# Designing a minibinder for nucleoside diphosphate kinase regulator

Target, nucleoside diphosphate kinase regulator: MERKPNITLSSLDLDRIESLLEKNNSQFPGRDALEAELDRADVLDPAEIPANVVTMNSTVRFTILEIAKTNTLTLVYPKDMDGSTDKVSIFAPVGIALLGLSVGDEFKMPSPTGQVTVRVDAIEFQPESAGELHR

Starting binder: SNMTDKEIFAVMKKYIDLLMKWLLTPKLSDKEERDAKELYRLLQGVDPATRERIFKAVIKDINQ

Here is the predicted structure of the unmutated complex.
Amino acid sequence: MERKPNITLSSLDLDRIESLLEKNNSQFPGRDALEAELDRADVLDPAEIPANVVTMNSTVRFTILEIAKTNTLTLVYPKDMDGSTDKVSIFAPVGIALLGLSVGDEFKMPSPTGQVTVRVDAIEFQPESAGELHR
Amino acid sequence: SNMTDKEIFAVMKKYIDLLMKWLLTPKLSDKEERDAKELYRLLQGVDPATRERIFKAVIKDINQ
């Protein structure tokens, strides 16, 4: 297996995600994986996050390699899910996989039936680089 | 016990739909997880060359 680099995470996103996990005692399948990524993350101030890093509320174009399917979705907190087909929750497997990756990175993850590989192709919008540091 | 090409196509398409749902939602229902595993098991019983050929057809259909 390839060694997985640490994700890059803003201090704001870390604080919000940790608070969310603390308030939500329910287990969801990806909880342990998300916590593990947070524990090993390289944490930066929001103003210092590189523009090519997937952050919360970023709009990301990515490809699921095994089925050659490209998607563009906005990575959101659960409270911001509204039934739109262009949003994905941070608690979903692909949400956990995307957080903190850079453009060009791949993330390999187990699924119920085998390995799935997600590649970040582009970031269409990142709040930090757009000056929306509080979003 | 042997599925036809048409049946393999349908099973594979349903399996991919469930995999996409798994990726995009925090949790599948217990039934959905059982269904995904059963569909995968059925596909693993198909000759590898046939499985690959029909997979390409399914991907072409999905991506039109």

All structures and binding changes here are computed predictions, not measurements.

## The target's Ile67 and Pro112 loops

Trial 1. Is predicted binding worse or better with phenylalanine in place of the binder's Thr25 and tyrosine in place of Asn63?

Result: Worse, so the starting design remains the incumbent. On helix 1, Phe25 only grazes target Ala92 and Pro93, as threonine does. On helix 3, Tyr63 turns a marginal contact into packing against target Lys69 and hydrogen bonds to the Ala68 and Thr70 backbone. However, the binder's loop loses hold of target Phe91 and Pro29, which may outweigh those gains.

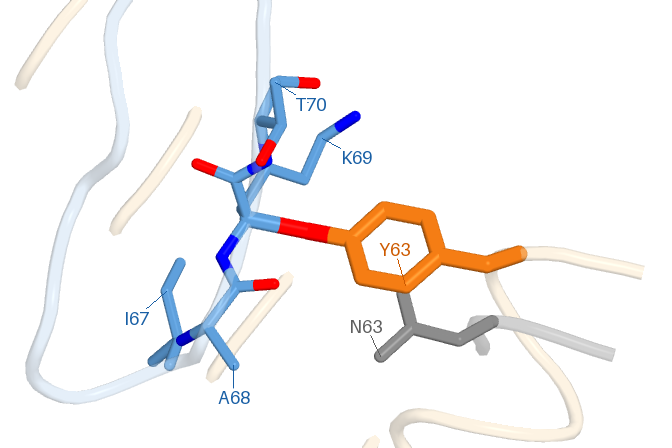
Tyrosine (orange, new) in place of Asn63 (gray, old), with target Ile67, Ala68, Lys69 and Thr70 in blue. These views use one predicted model apiece and draw its polar contacts as dashes; a bond that most other predictions lack is treated as absent in the text.

Trial 2. How does methionine in place of the binder's Ala36 affect the modelled bound state?

Result: It is greatly stabilised, and this variant becomes the incumbent. Alanine on helix 2 hardly reaches target Thr113, whereas methionine rests against both Pro112 and Thr113. The long, flexible, nonpolar side chain probably fills empty space beside this loop, more than repaying the lost contact between binder Leu19 and target Val116.

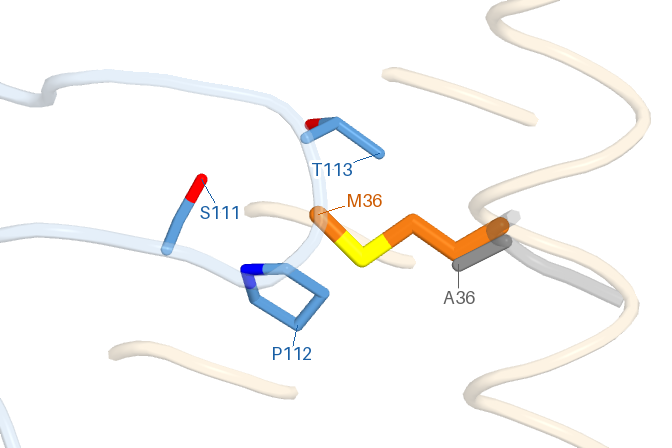
Methionine in place of Ala36, with target Ser111, Pro112 and Thr113.

Trial 3. Can a binder with glycine in place of Tyr40 and leucine in place of Phe55 out-bind the incumbent?

Result: No, it is predicted to tie, and the incumbent stays. Glycine on helix 2 gives up tyrosine's packing against target Thr113, while leucine on helix 3 takes over phenylalanine's contact with target Ile67. A tie can mean that both swaps are harmless or that their effects cancel.

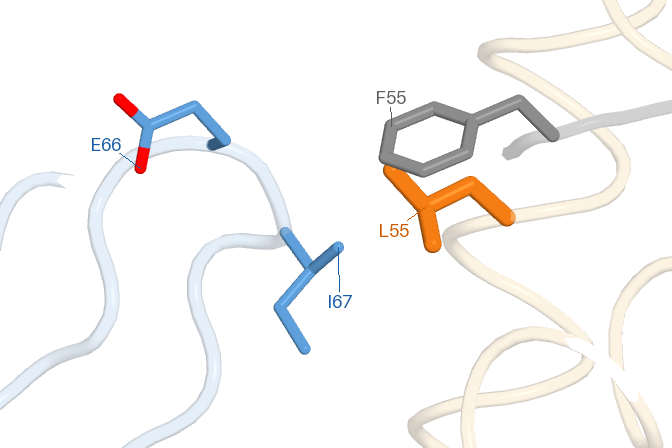
Leucine in place of Phe55, with target Glu66 and Ile67.

Trial 4. Where does a binder with arginine in place of Phe55 and tryptophan in place of Ile62 rank in predicted binding?

Result: Level with the incumbent, so neither swap is kept. Arg55 still lies against target Ile67 and adds a hydrogen bond to its backbone. Trp62 meets target Lys69, as isoleucine does. The new bond may earn little because its partners must give up bonds to water.

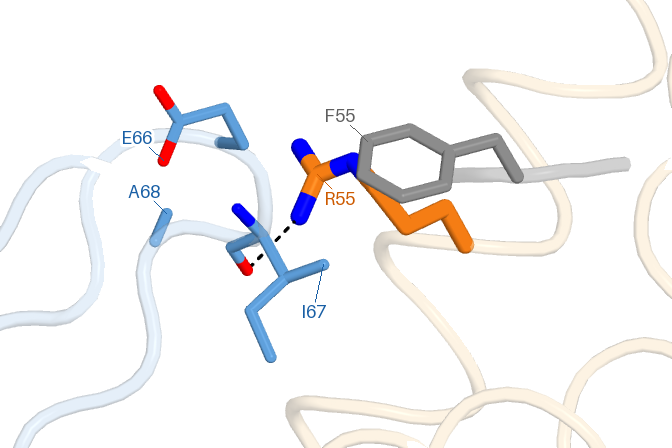
Arginine in place of Phe55, with target Glu66, Ile67 and Ala68.

## Around target Pro93, Pro112 and Thr113

Trial 5. Does valine in place of the binder's Trp22 favour or disfavour binding?

Result: It disfavours predicted binding, and Trp22 stays. From helix 1, tryptophan spans target Pro93 and the stretch from Met109 to Pro112, while valine reaches only Pro112. Proline rings sit well against aromatic faces, and a small branched side chain probably cannot replace that surface.

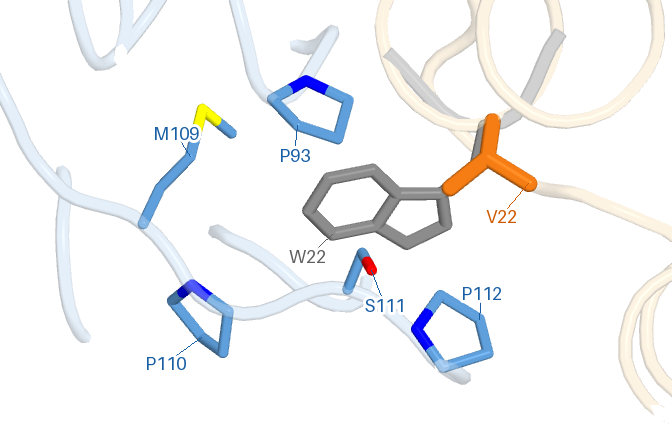
Valine in place of Trp22, with target Pro93 and Met109 through Pro112.

Trial 6. How does methionine in place of the binder's Glu33 change engagement with the target?

Result: Predicted engagement is unchanged, and Glu33 stays. Either side chain reaches from helix 2 to target Pro112, suggesting that the contact needs no charge. Binder Met36 slips off target Thr113 without evident cost.

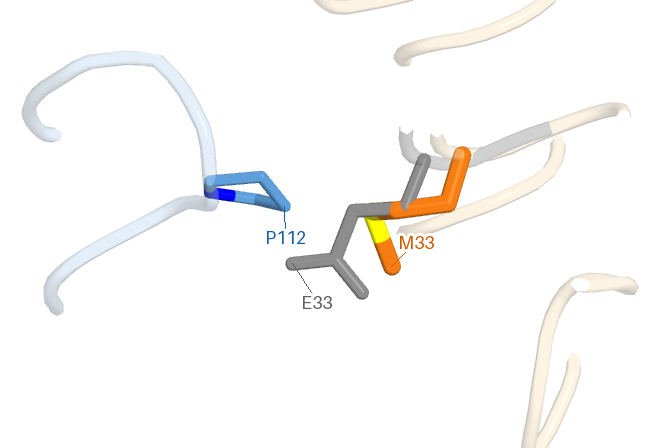
Methionine in place of Glu33, with target Pro112.

Trial 7. Is binding expected to be worse or better with lysine in place of the binder's Leu24 and glutamine in place of Met36?

Result: Worse, and both are dropped. Leu24 on helix 1 skims a nonpolar target patch of Leu73, Val88, Ala92 and Val94, and lysine settles against Leu73. Gln36 keeps target Pro112 but loses Thr113, and binder Glu33 leaves Pro112. Both swaps put polar groups near nonpolar surface, so either could be responsible.

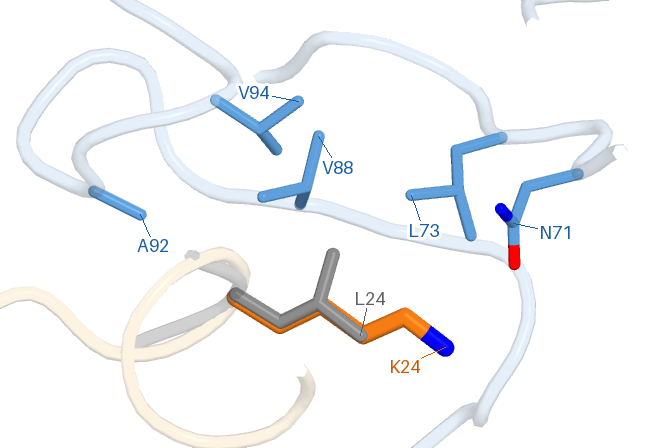
Lysine in place of Leu24, with target Leu73, Val88, Ala92 and Val94.

Trial 8. What does histidine in place of the binder's Tyr40 do to the modelled bound state?

Result: It is essentially unaltered, so Tyr40 stays. The smaller ring preserves the packing against target Thr113 and adds a hydrogen bond to its backbone. Here an extra polar contact brings no evident advantage.

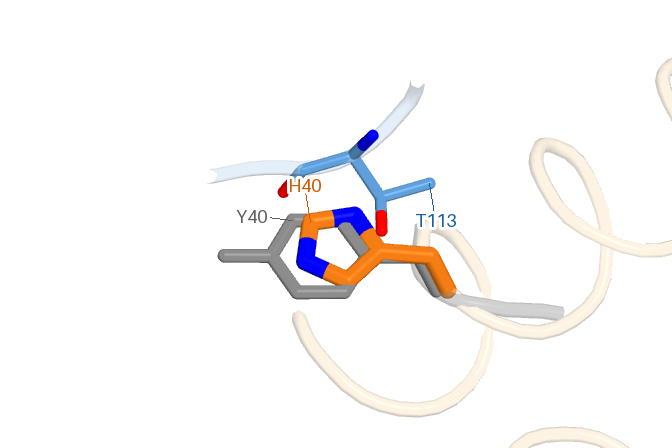
Histidine in place of Tyr40, with target Thr113.

## The binder's loop and its helical faces

Trial 9. Can a binder with glycine in place of Pro26 and leucine in place of Phe55 out-bind the incumbent?

Result: Yes, it is predicted to, and it becomes the incumbent. In the binder's loop, glycine gives up proline's contact with target Phe91 and only brushes Pro29 and Pro93. Leu55 keeps the contact with target Ile67, where binder Leu19 now replaces Met20, and binder Ile59 gains target Lys69. A more flexible loop or a smaller residue at 55 may let the helices settle differently, but this trial cannot separate the two.

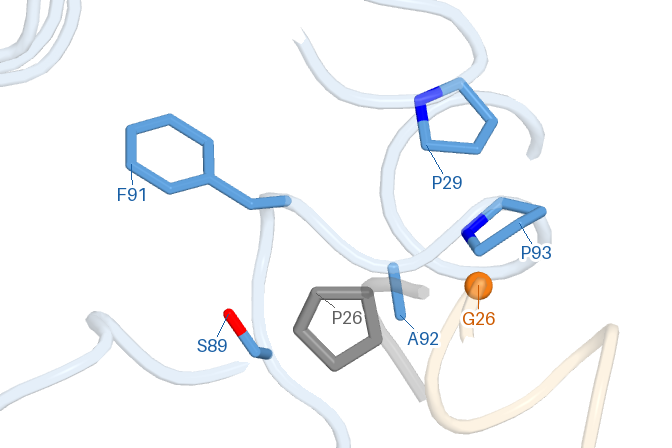
Glycine in place of Pro26, with target Pro29, Phe91 and Pro93.

Trial 10. How does a binder with methionine in place of Glu33 and leucine in place of Met36 rank in predicted binding?

Result: Level with the incumbent, which stays. Met33 keeps the contact with target Pro112, and Leu36 covers Pro112 and Thr113 as methionine does. Another aliphatic side chain of similar size thus appears able to serve at position 36.

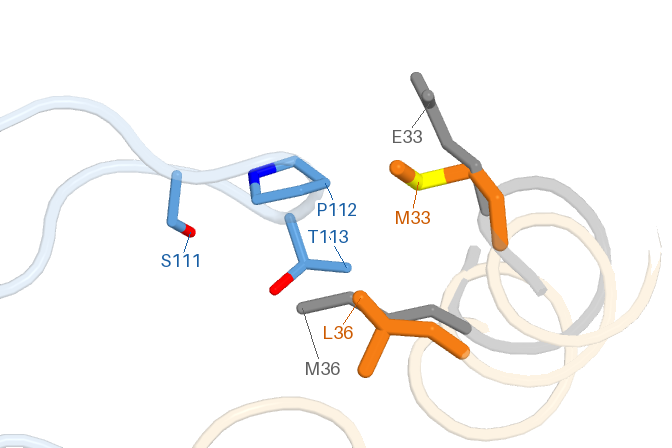
Leucine in place of Met36 and methionine in place of Glu33, with target Ser111, Pro112 and Thr113.

Trial 11. Do alanine in place of the binder's Leu19 and arginine in place of Leu24 favour or disfavour binding?

Result: Together they disfavour predicted binding and are discarded. Alanine on helix 1 loses leucine's contact with target Ile67. Arg24 trades target Val88 for Leu73 and hydrogen bonds to the Thr85 and Lys87 backbone. Binder Met20 and Leu23 also lose target Ile64 and Met109, respectively. The lost nonpolar packing may cost more than the new bonds return.

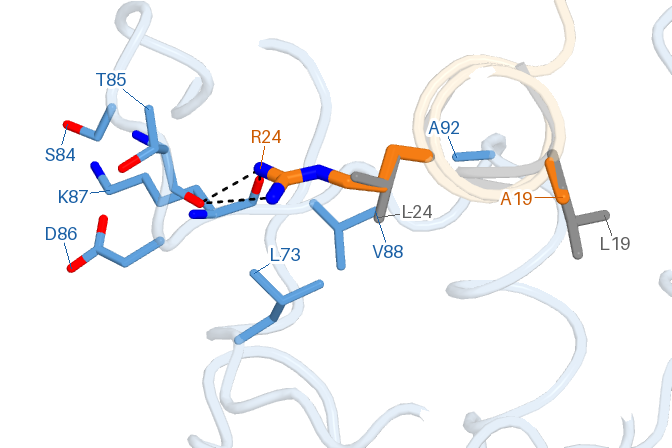
Arginine in place of Leu24 and alanine in place of Leu19, with target Leu73, Thr85, Lys87 and Val88.

Trial 12. How do valine in place of the binder's Gly26 and phenylalanine in place of Met36 change engagement?

Result: They weaken predicted engagement, and neither is kept. Valine reaches target Phe28 and Phe91, which glycine does not, and Phe36 retains target Pro112 and Thr113. Elsewhere some contacts form while others break, including binder Leu23 with target Met109. The contacts do not clearly explain the decline.

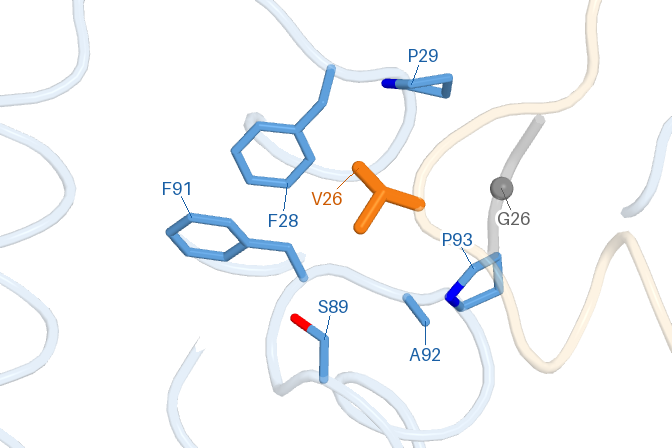
Valine in place of Gly26, with target Phe28, Pro29, Phe91 and Pro93.

## Target Ile67 and Lys69

Trial 13. Is predicted binding worse or better with valine in place of the binder's Ile16 and aspartate in place of Asn63?

Result: Better, and both swaps pass into the new incumbent. Valine on helix 1 preserves isoleucine's contact with target Ile67. Asn63 has no stable partner, whereas the negatively charged aspartate forms a salt bridge with target Lys69. That pairing is a plausible source of the gain, although neither swap is tested alone.

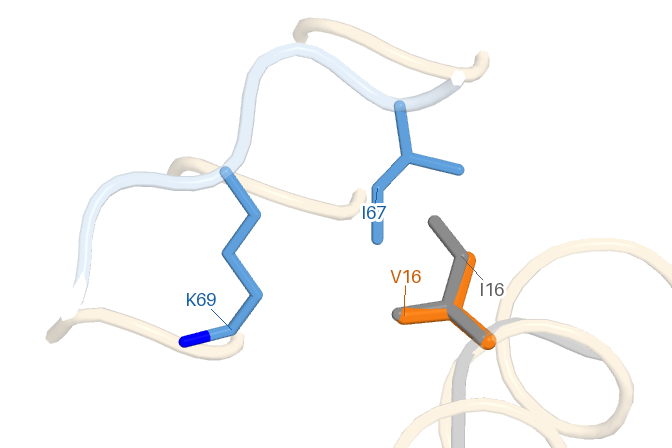
Valine in place of Ile16, with target Ile67 and Lys69.

Trial 14. How does phenylalanine in place of the binder's Leu55 affect the modelled bound state?

Result: It is destabilised, so Leu55 stays. Both residues lie against target Ile67, and the contacts do not reveal why they differ. This lone reversal does show that leucine is preferred to phenylalanine in the current design.

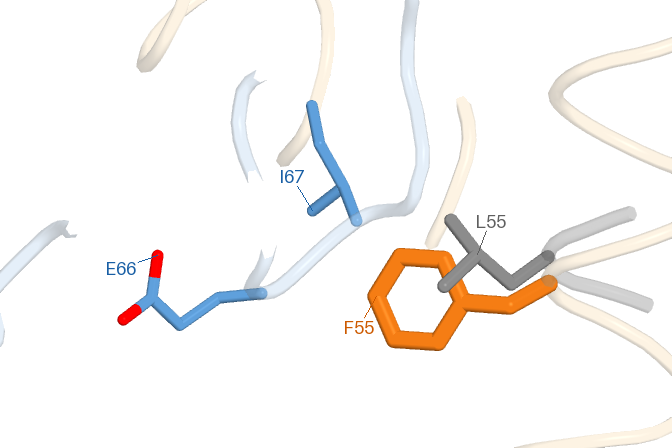
Phenylalanine in place of Leu55, with target Glu66 and Ile67.

## Helices 1 and 2 at the target's Pro112 loop

Trial 15. Can a binder with isoleucine in place of Trp22 out-bind the incumbent?

Result: No, it is predicted to fall short, and Trp22 stays. Tryptophan here touches target Pro29, Pro93, Ser111 and Pro112, while isoleucine keeps only Pro112. As with valine, being nonpolar seems insufficient without the breadth of the rings.

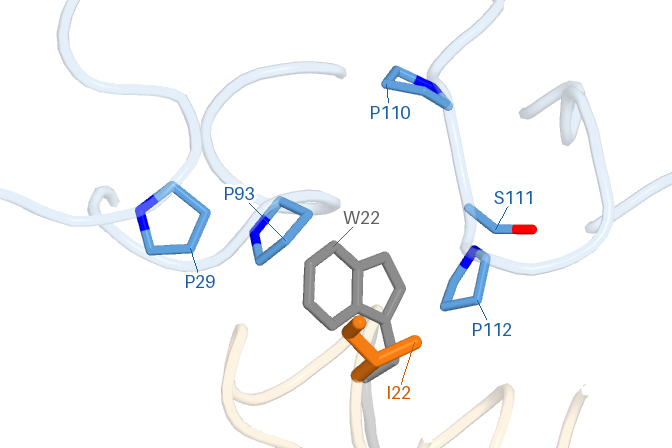
Isoleucine in place of Trp22, with target Pro29, Pro93, Ser111 and Pro112.

Trial 16. Where does a binder with glutamine in place of Lys37 and asparagine in place of Tyr40 rank in predicted binding?

Result: Level with the incumbent, which is retained. On helix 2, Gln37 exchanges lysine's packing against target Pro112 for a hydrogen bond to its backbone. Asn40 still meets target Thr113, so that contact does not seem to require a ring.

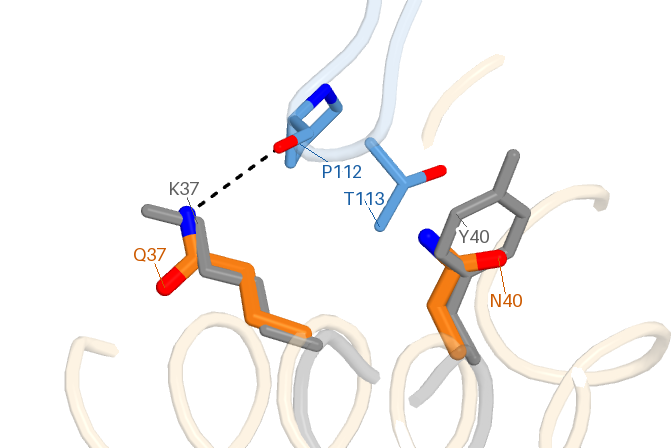
Glutamine in place of Lys37 and asparagine in place of Tyr40, with target Pro112 and Thr113.

Trial 17. On its own, does glutamine in place of the binder's Lys37 favour or disfavour predicted binding?

Result: It does neither, and Lys37 stays. Packing against target Pro112 again gives way to a backbone hydrogen bond, apparently an even trade. This suggests that the previous tie hides no large effect of Asn40.

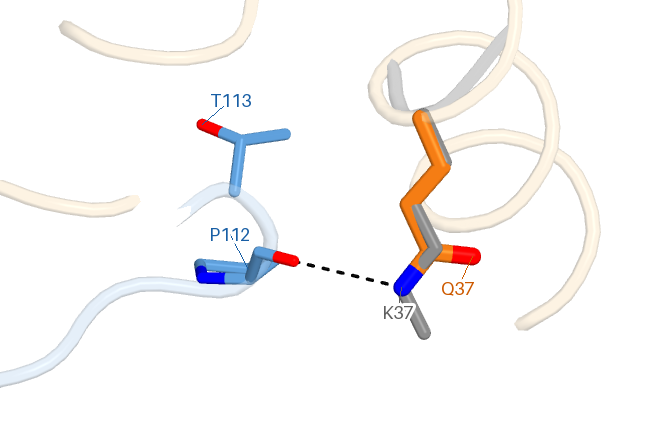
Glutamine in place of Lys37, with target Pro112 and Thr113.

Trial 18. How do histidine in place of the binder's Lys37 and glutamine in place of Tyr40 change engagement?

Result: Predicted engagement is about the same, and the incumbent stands. His37 shifts its packing from target Pro112 to Thr113 and hydrogen bonds to the Pro112 backbone. Gln40 stays against Thr113 and bonds to its backbone. These bonds may simply replace ones made with water.

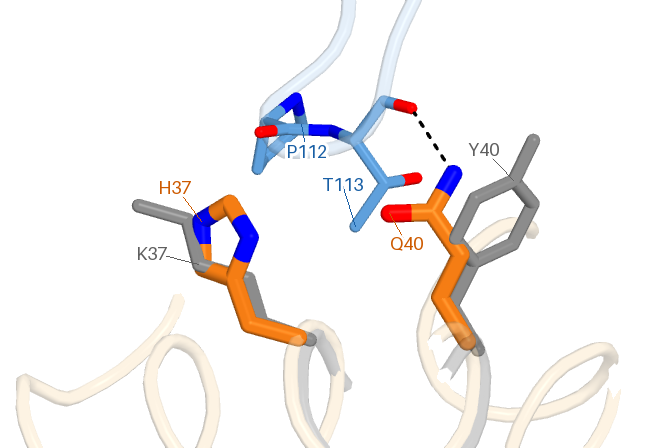
Histidine in place of Lys37 and glutamine in place of Tyr40, with target Pro112 and Thr113.

## The whole interface

The best design comes from trial 13, carries Val16, Gly26, Met36, Leu55 and Asp63, and ranks far above the start in predicted binding.

Its sequence: SNMTDKEIFAVMKKYVDLLMKWLLTGKLSDKEERDMKELYRLLQGVDPATRERILKAVIKDIDQ

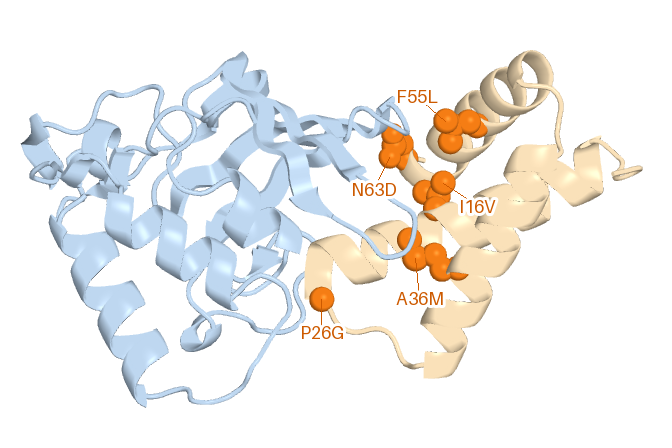
The final complex, with the target pale blue, the binder pale orange and side chains that differ from the start as orange spheres.

At the target's Pro112 loop, the predictions favour the broad rings of binder Trp22 and a sizeable aliphatic residue at 36, either methionine or apparently leucine. Nearby binder positions 33, 37 and 40 tolerate varied side chains, and extra hydrogen bonds from 37 and 40 bring no evident gain.

Around target Ile67, the favoured design places aliphatic Val16, Leu19, Leu55 and Ile59, while its Met20 and Leu23 between them cover target Ile64, Met109 and Val116. An acidic residue at 63 facing target Lys69 and a glycine at 26 are also favoured, though each only as part of a paired swap.

The predictions argue against small branched residues at binder position 22, alanine at 36 and a return to phenylalanine at 55. Less certainly, since each comes with a second swap, they also discourage a positive charge at 24 and trimming Leu19 to alanine.